A phenylalanine on a strand near the end of the chain is the landmark of this binding site, which also takes in several loops and short stretches of helix. The target is an oxidoreductase from Actinomycetes, and the binder is a nanobody. Every structure and outcome here is computed, and none comes from a measurement.

Target sequence: MSVDPRRLRTCLGHFATGVTVVTCDAGGVPHGATVNAFTAVSLDPALVLVSLHRDSKAARHLGGRPFTVNVLHEAQHDLALHFAGRAPTPATPHWESSAPGLAPRLAGSLATLACSPWAEYDGGDHVLFLGRVEEFAHRADADPLVFHQGGFRALA

Starting nanobody: QVQLVESGGGLVQPGGSLRLSCAASGFTLSDYLSSWVRQAPGEGFEWVSSIGVDGYTEDGDSAKGRFTTSRDDAKNTLYLQMSNLQPEDTGVYYCATLDDSHGEIGFGSWGQGTQVTVSS

Structure prediction before any mutation:
Amino acid sequence: MSVDPRRLRTCLGHFATGVTVVTCDAGGVPHGATVNAFTAVSLDPALVLVSLHRDSKAARHLGGRPFTVNVLHEAQHDLALHFAGRAPTPATPHWESSAPGLAPRLAGSLATLACSPWAEYDGGDHVLFLGRVEEFAHRADADPLVFHQGGFRALA
Amino acid sequence: QVQLVESGGGLVQPGGSLRLSCAASGFTLSDYLSSWVRQAPGEGFEWVSSIGVDGYTEDGDSAKGRFTTSRDDAKNTLYLQMSNLQPEDTGVYYCATLDDSHGEIGFGSWGQGTQVTVSS
Repeated sequence: MSVDPRRLRTCLGHFATGVTVVTCDAGGVPHGATVNAFTAVSLDPALVLVSLHRDSKAARHLGGRPFTVNVLHEAQHDLALHFAGRAPTPATPHWESSAPGLAPRLAGSLATLACSPWAEYDGGDHVLFLGRVEEFAHRADADPLVFHQGGFRALA
Repeated sequence: QVQLVESGGGLVQPGGSLRLSCAASGFTLSDYLSSWVRQAPGEGFEWVSSIGVDGYTEDGDSAKGRFTTSRDDAKNTLYLQMSNLQPEDTGVYYCATLDDSHGEIGFGSWGQGTQVTVSS
């Protein structure tokens, strides 16, 4: 039984999400990718999950490495676009260090979740990357950036 | 060869109107979520609007009430109708297809951009 991927994407797009940038350090170079396939998993142990296509650069960089989930706020469209790739003119993100052995984070994020690698599971054409949250921070003075039906939105 | 080509930019006075076009070749535009984005000099990208496979549109805050996004499937072309333009709308306007089928939000194809300049 065949499912039309284009129609499925449209259907899935009705589920509004936040927007994150998942960051890691690969060989001393920080990397990031704009991701909305993120979920909380567990409070004890503290686990989160990101789902990435197994052939993506992000998936290659995350494999077995610490990663940080940076939840974006409503005024960070430029950061989301920067890490969405292939922009004609690049911007320079403001990187901040996490504790030693953890992945860097993006300054000004609504929330950050710095993770050690926990497990990877087969998700078909994707890999489910679970991370154990080692450090986290958040701010209360802004609303999240939202993704809905192919577009970025603020909370109404 | 997959290509997006924007046109219709130019110089306009404050309060004026422009219609931007984005012609797609090498693929069917209506198979993708498509967006208009813009970039003012020295700034990051700002999302303007998006149109989905089924034709549903979402507008960014700067576009609400002034800009209308549409798609002509027969011409394989995306449009942005802009009205009541102000100097802060000055920038390069790009059309882009969005690829969110992987859990990553990424632009699959970009045009070269078309310059919009609003000044008196």

That phenylalanine is the target's F152. The nanobody meets the site with its framework and three loops, CDR1, CDR2 and CDR3. Numbering runs sequentially along each chain and follows no antibody scheme. Each mutant is built on and compared with the parent, the best design so far.

Problem: True or false: relative to the starting nanobody, G103W is predicted to favor binding.

Solution: False; predicted binding is about the same, so the parent stays. This CDR3 glycine makes backbone hydrogen bonds with target N36 and A37. Tryptophan keeps the first and rests against target A37 and H126 as the nanobody shifts, apparently an even trade.

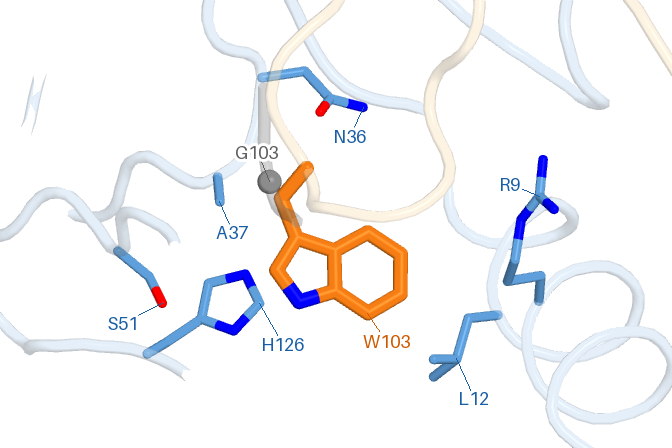
G103W near target N36, A37 and H126, with the old side chain gray, the new one orange and target residues blue. Throughout, dashed lines are the polar contacts of just the one model drawn; the text follows the consensus of the predictions, so the two can differ.

Problem: Does Y56G reduce the nanobody's predicted affinity?

Solution: No, predicted affinity rises, and this mutant becomes the parent. Neither residue at this CDR2 position keeps a lasting contact with the target, so the contacts don't explain the gain.

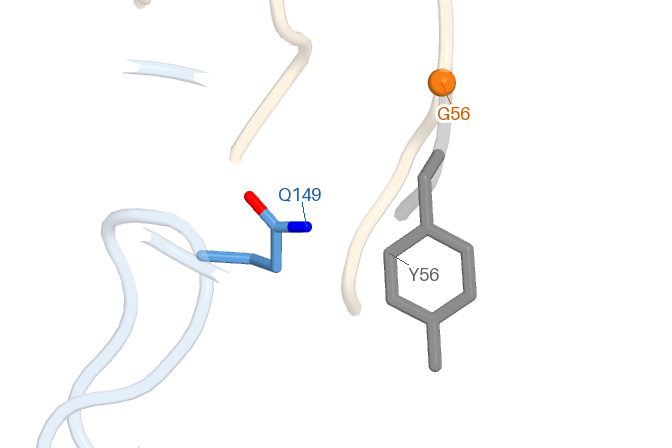
Y56G beside target Q149.

Problem: Would you expect D31A, Y32I, L33Y and I105P together to destabilise the complex?

Solution: Yes, the modelled complex is greatly destabilised, with no reliable placement of the nanobody. The parent stays. Its D31 forms a salt bridge with target R6, L33 touches target G150, and I105 hydrogen-bonds to target T34, backbone to backbone. Alanine has no charge and proline no backbone NH, so either could contribute.

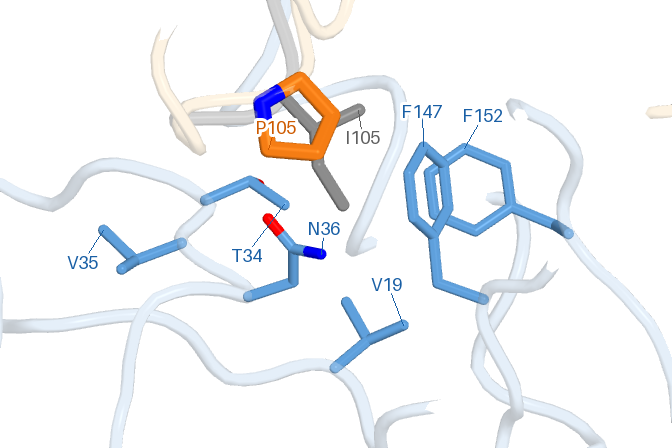
I105P among target T34, N36, F147 and F152.

Problem: Would S50I, D54V and S101N leave predicted binding any different from the parent's?

Solution: Yes, it is predicted to be far weaker, and the mutant is dropped. Its position on the target is uncertain. Isoleucine cannot reproduce the hydrogen bond from binder S50 to the target's G150 backbone, while binder D54 and S101 only graze the target. That makes S50I a suspect, though it is never tested alone.

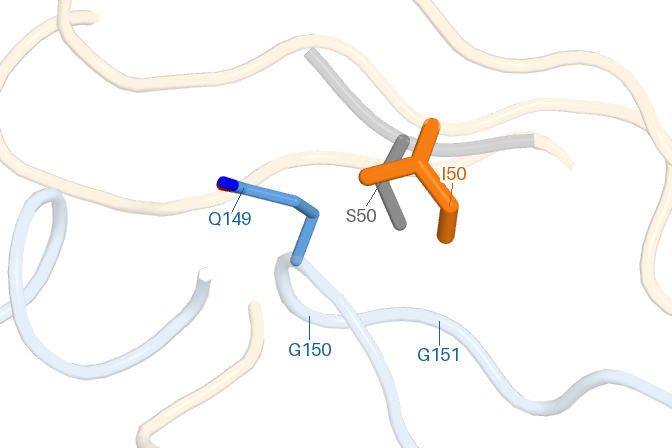
S50I beside target Q149, G150 and G151.

Problem: How do S101K and G106T look for binding?

Solution: Promising: predicted binding improves, and both are carried forward. Lysine lies against target H53, which serine only brushes, perhaps thanks to its longer reach. Binder position 106 still just skims target A84. Elsewhere, binder V53 gains contact with target R6. Neither replacement can claim the gain alone.

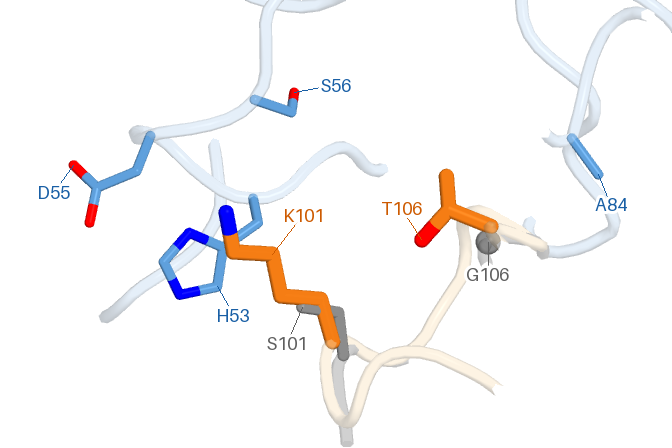
S101K and G106T with target H53, D55, S56 and A84.

Problem: True or false: on this parent, G103W is predicted to favor binding.

Solution: False; it strongly disfavors computed binding and is dropped. Tryptophan again trades the backbone bond to target A37 for packing, now also against target L12. The nanobody shifts, and its framework F45 loses backbone hydrogen bonds to target H77 and D78. The cost may therefore lie far from the replacement.

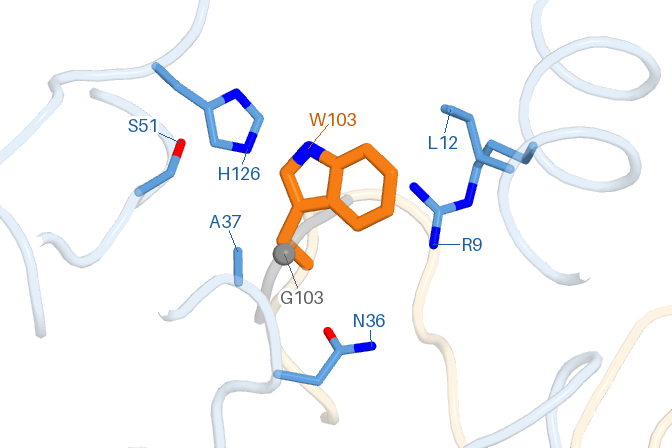
G103W among target L12, N36, A37 and H126.

Problem: Do L33M, S50R, D54Y and I105L reduce predicted affinity?

Solution: Yes, predicted affinity falls sharply, no dependable bound structure emerges, and the parent stays. Arginine may be too bulky where binder S50 bonds to target G150, and leucine may fit target F147 and F152 less well than isoleucine. The individual effects cannot be separated.

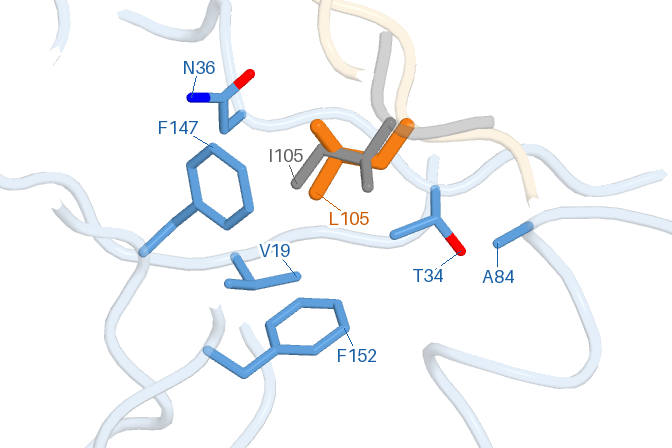
I105L among target T34, N36, F147 and F152.

Problem: Would you expect E58D and D100T to destabilise the complex?

Solution: Yes, the modelled complex is less stable, so neither is kept. Binder E58 forms a salt bridge with target R153; the shorter aspartate instead meets target H77 and F152 as the nanobody moves. Binder position 100 swaps a backbone hydrogen bond to target R9 for contact with F147. The new contacts apparently fail to repay the old.

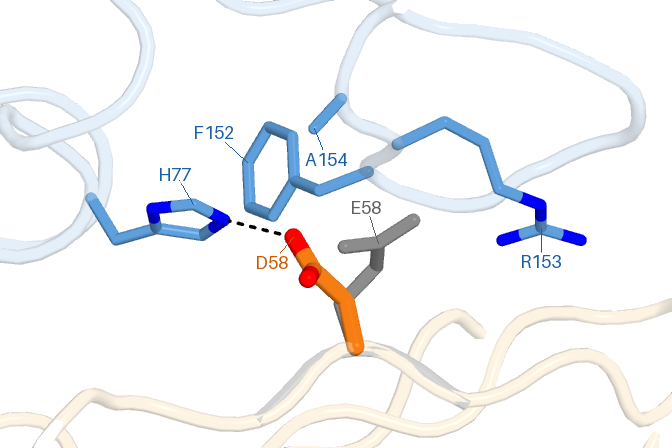
E58D near target H77, F152 and R153, with the old binder overlaid on the new pose.

Problem: Would V53I leave the nanobody binding any differently in the model?

Solution: No, predicted binding is essentially unchanged, and the parent stays. Both branched, nonpolar side chains lean on target R6. Binder W47 and W110 pick up contacts elsewhere, without a clear benefit.

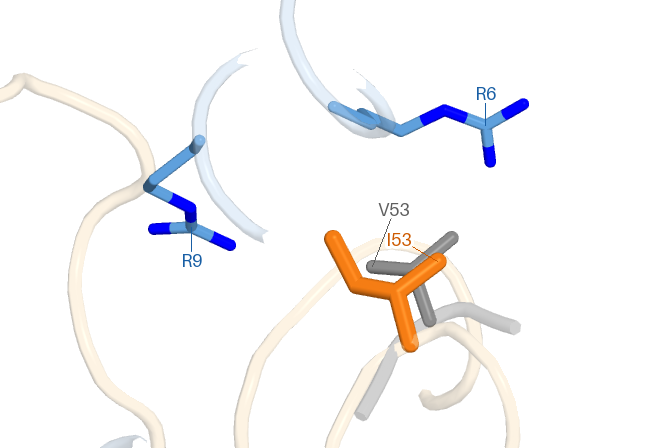
V53I beside target R6 and R9.

Problem: How do G103H and E104I look for binding?

Solution: Poor; predicted binding deteriorates badly, and both are dropped. Binder position 103 loses its backbone bonds with target N36 and A37, and position 104 its hydrogen bond to target S56. In a shifted arrangement, histidine meets target H53 and isoleucine target H126. That packing seems a poor substitute for the loop's polar anchors.

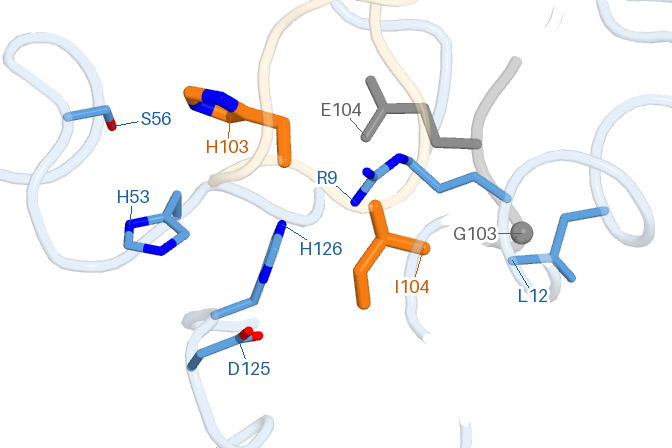
G103H and E104I near target H53, S56 and H126, with the old binder overlaid on the new pose.

Problem: True or false: D54G, E58L, K101S and G103W together are predicted to favor binding.

Solution: False; predicted binding holds level, so the parent stays. The interface nonetheless rearranges. Binder G54 gains a backbone bond with target Q149, and L58 exchanges the salt bridge for packing on target H77, F152, R153 and A154. Binder position 101 moves from target H53 to R9, while W103 rests on target A37 and H126. Something among its companions evidently offsets the tryptophan's cost.

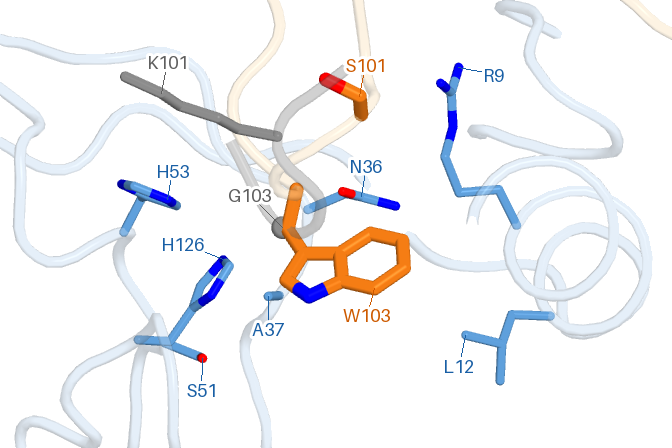
G103W and K101S with target R9, N36, A37, H53 and H126.

Problem: Does D100N reduce predicted affinity?

Solution: Yes, computed affinity decreases, and the mutant is dropped. Asparagine hydrogen-bonds to target N36 and touches F147, replacing a backbone bond to target R9. The nanobody also moves, pulling its F45 away from target H77, D78 and L81, which may outweigh the local gains.

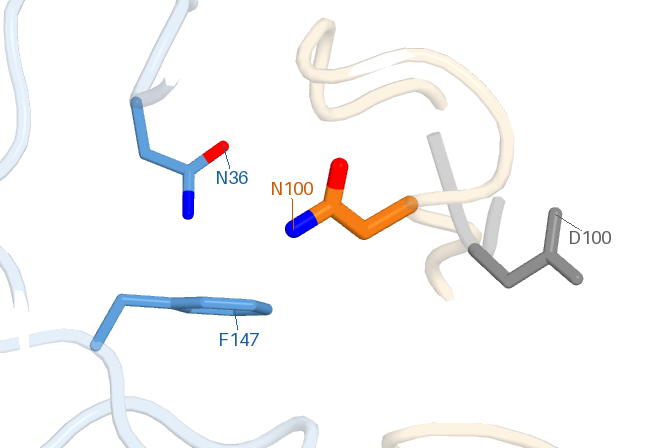
D100N near target N36 and F147, with the old binder overlaid on the new pose.

Problem: Would you expect V53I, E58L and F107Y to destabilise the complex?

Solution: No, the modelled complex is stabilised, and this mutant becomes the parent. Binder Y107 keeps phenylalanine's contacts with target L81 and A84 and adds F152. Binder L58 settles against target H148, while binder D61 takes over the salt bridge to target R153. Isoleucine stays on target R6. Since V53I alone is neutral, the gain probably needs at least one of the other replacements.

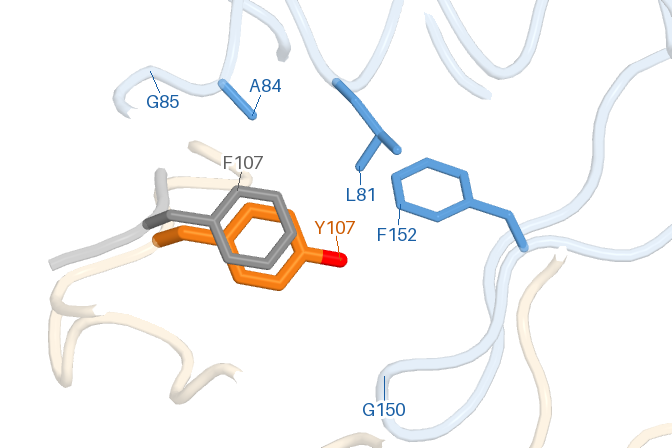
F107Y among target L81, A84 and F152.

Problem: Would D31G leave predicted binding any different from the parent's?

Solution: Yes, it is predicted to be weaker, so the aspartate stays. It both lies against target R6 and pairs with its positive charge, whereas glycine hardly reaches it. The lost salt bridge and packing are the likely cause.

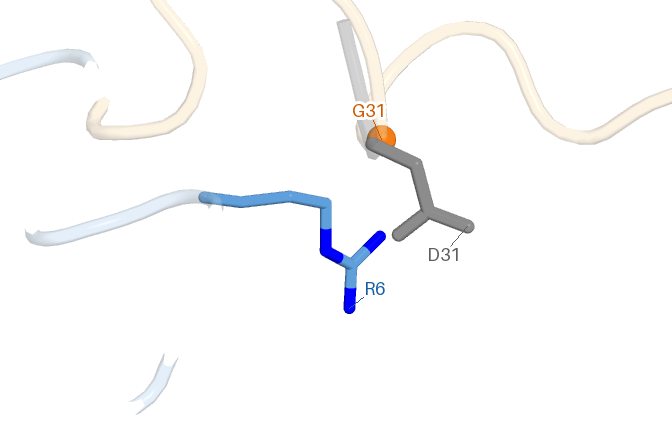
D31G beside target R6.

Problem: How does G103W look for binding on the current parent?

Solution: Poor; predicted binding deteriorates steeply, and the parent stays. Tryptophan fits against target L12, A37 and H126 but gives up the A37 backbone bond. As the nanobody shifts, its S35 and F45 lose hydrogen bonds to target G150 and H77, respectively. Making room for the ring seems to disturb the wider interface.

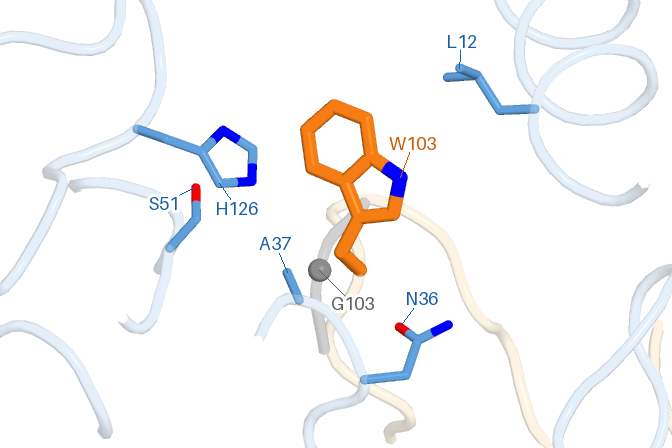
G103W with target L12, N36, A37, S51 and H126.

Problem: True or false: G56Y, K101S and T106E are predicted to favor binding.

Solution: False; they heavily disfavor modelled binding and are dropped. Tyrosine reaches target R153 in a shifted complex, serine loses lysine's contact with target H53, and glutamate, like threonine, only skims target A84. The reversals at binder positions 56 and 101 undo earlier accepted replacements, which may account for some of the loss.

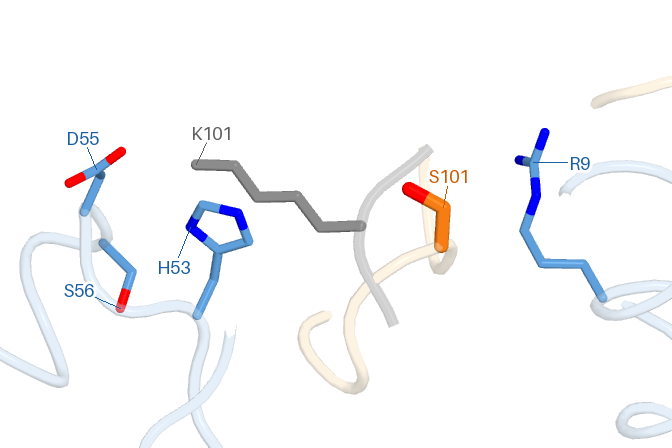
K101S near target R9, H53, D55 and S56.

Problem: Do D54G, D100N, G103W and G108H reduce predicted affinity?

Solution: No, predicted affinity increases, and this mutant becomes the parent. The nanobody shifts. Its G54 bonds to the target's Q149 backbone, where aspartate only grazed target T10. Binder N100 leaves target R9 for N36 and F147, and W103 lies against target L12, A37 and H126. Binder H108 has no lasting contact, losing glycine's bond to target R86, while binder L33 moves onto target F152.

D100N and G103W each lower predicted binding when made alone on earlier parents. Both combinations that tolerate the tryptophan include D54G, so that glycine may help CDR2 suit the shifted arrangement, though no mutant isolates it.

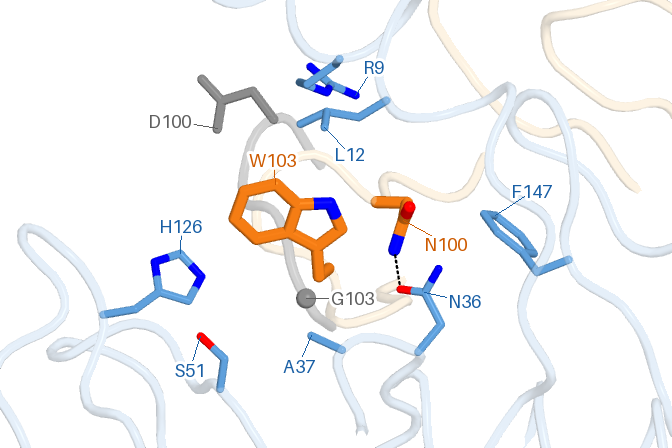
G103W and D100N among target L12, N36, A37, H126 and F147.

Problem: Would you expect L33N to destabilise the complex?

Solution: Yes, the computed complex is much less stable, and leucine stays. Asparagine gains a hydrogen bond to the target's G150 backbone but abandons target F152, and binder I53 loses its own backbone bond to G150. The aromatic ring seems to prefer a nonpolar neighbour.

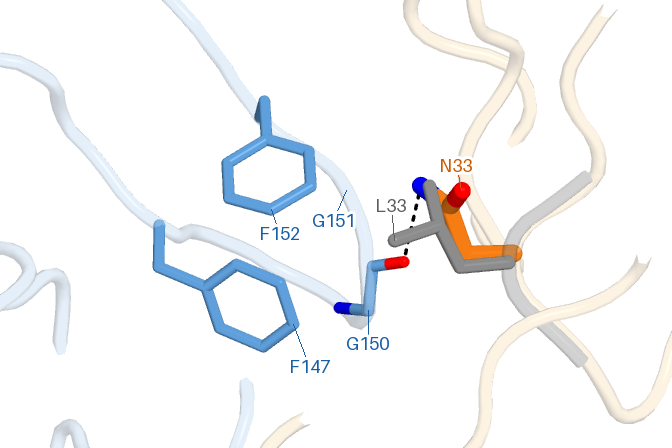
L33N beside target F147, G150, G151 and F152.

The best design overall carries V53I, D54G, Y56G, E58L, D100N, S101K, G103W, G106T, F107Y and G108H. It is predicted to bind far better than the starting nanobody, and its interface is modelled with confidence.

Final sequence: QVQLVESGGGLVQPGGSLRLSCAASGFTLSDYLSSWVRQAPGEGFEWVSSIGIGGGTLDGDSAKGRFTTSRDDAKNTLYLQMSNLQPEDTGVYYCATLDNKHWEITYHSWGQGTQVTVSS

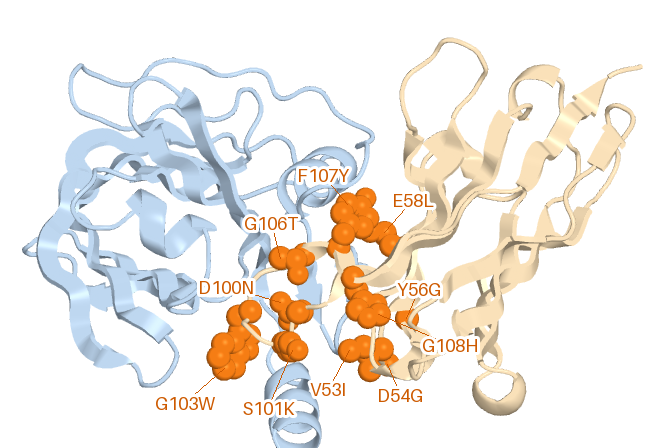
The whole final complex, with the target pale blue, the binder pale orange and side chains that differ from the start as orange spheres.

So what does this target want? The predictions favor a CDR3 held by its backbone, with binder positions 103, 105 and 107 hydrogen-bonded to target N36, T34 and A84. They favor nonpolar side chains around target F152, supplied by binder L33, L58 and I105, and acidic ones at binder positions 31 and 99, facing target R6 and R9. Framework aromatics complete the surface, with binder W47 on target H77 and L81, and binder F45 and W110 on target P88. Glycine is preferred to tyrosine at binder position 56, for reasons the contacts leave open.

The predictions argue against putting asparagine at binder position 33, stripping the side chain from position 31, or trading away the hydrogen bonds at 103 and 104 together. Tryptophan at 103 depends on its company: alone it is neutral at best, and it is favored only alongside G54, N100 and H108. When a replacement moves the whole nanobody, judge it by the whole interface.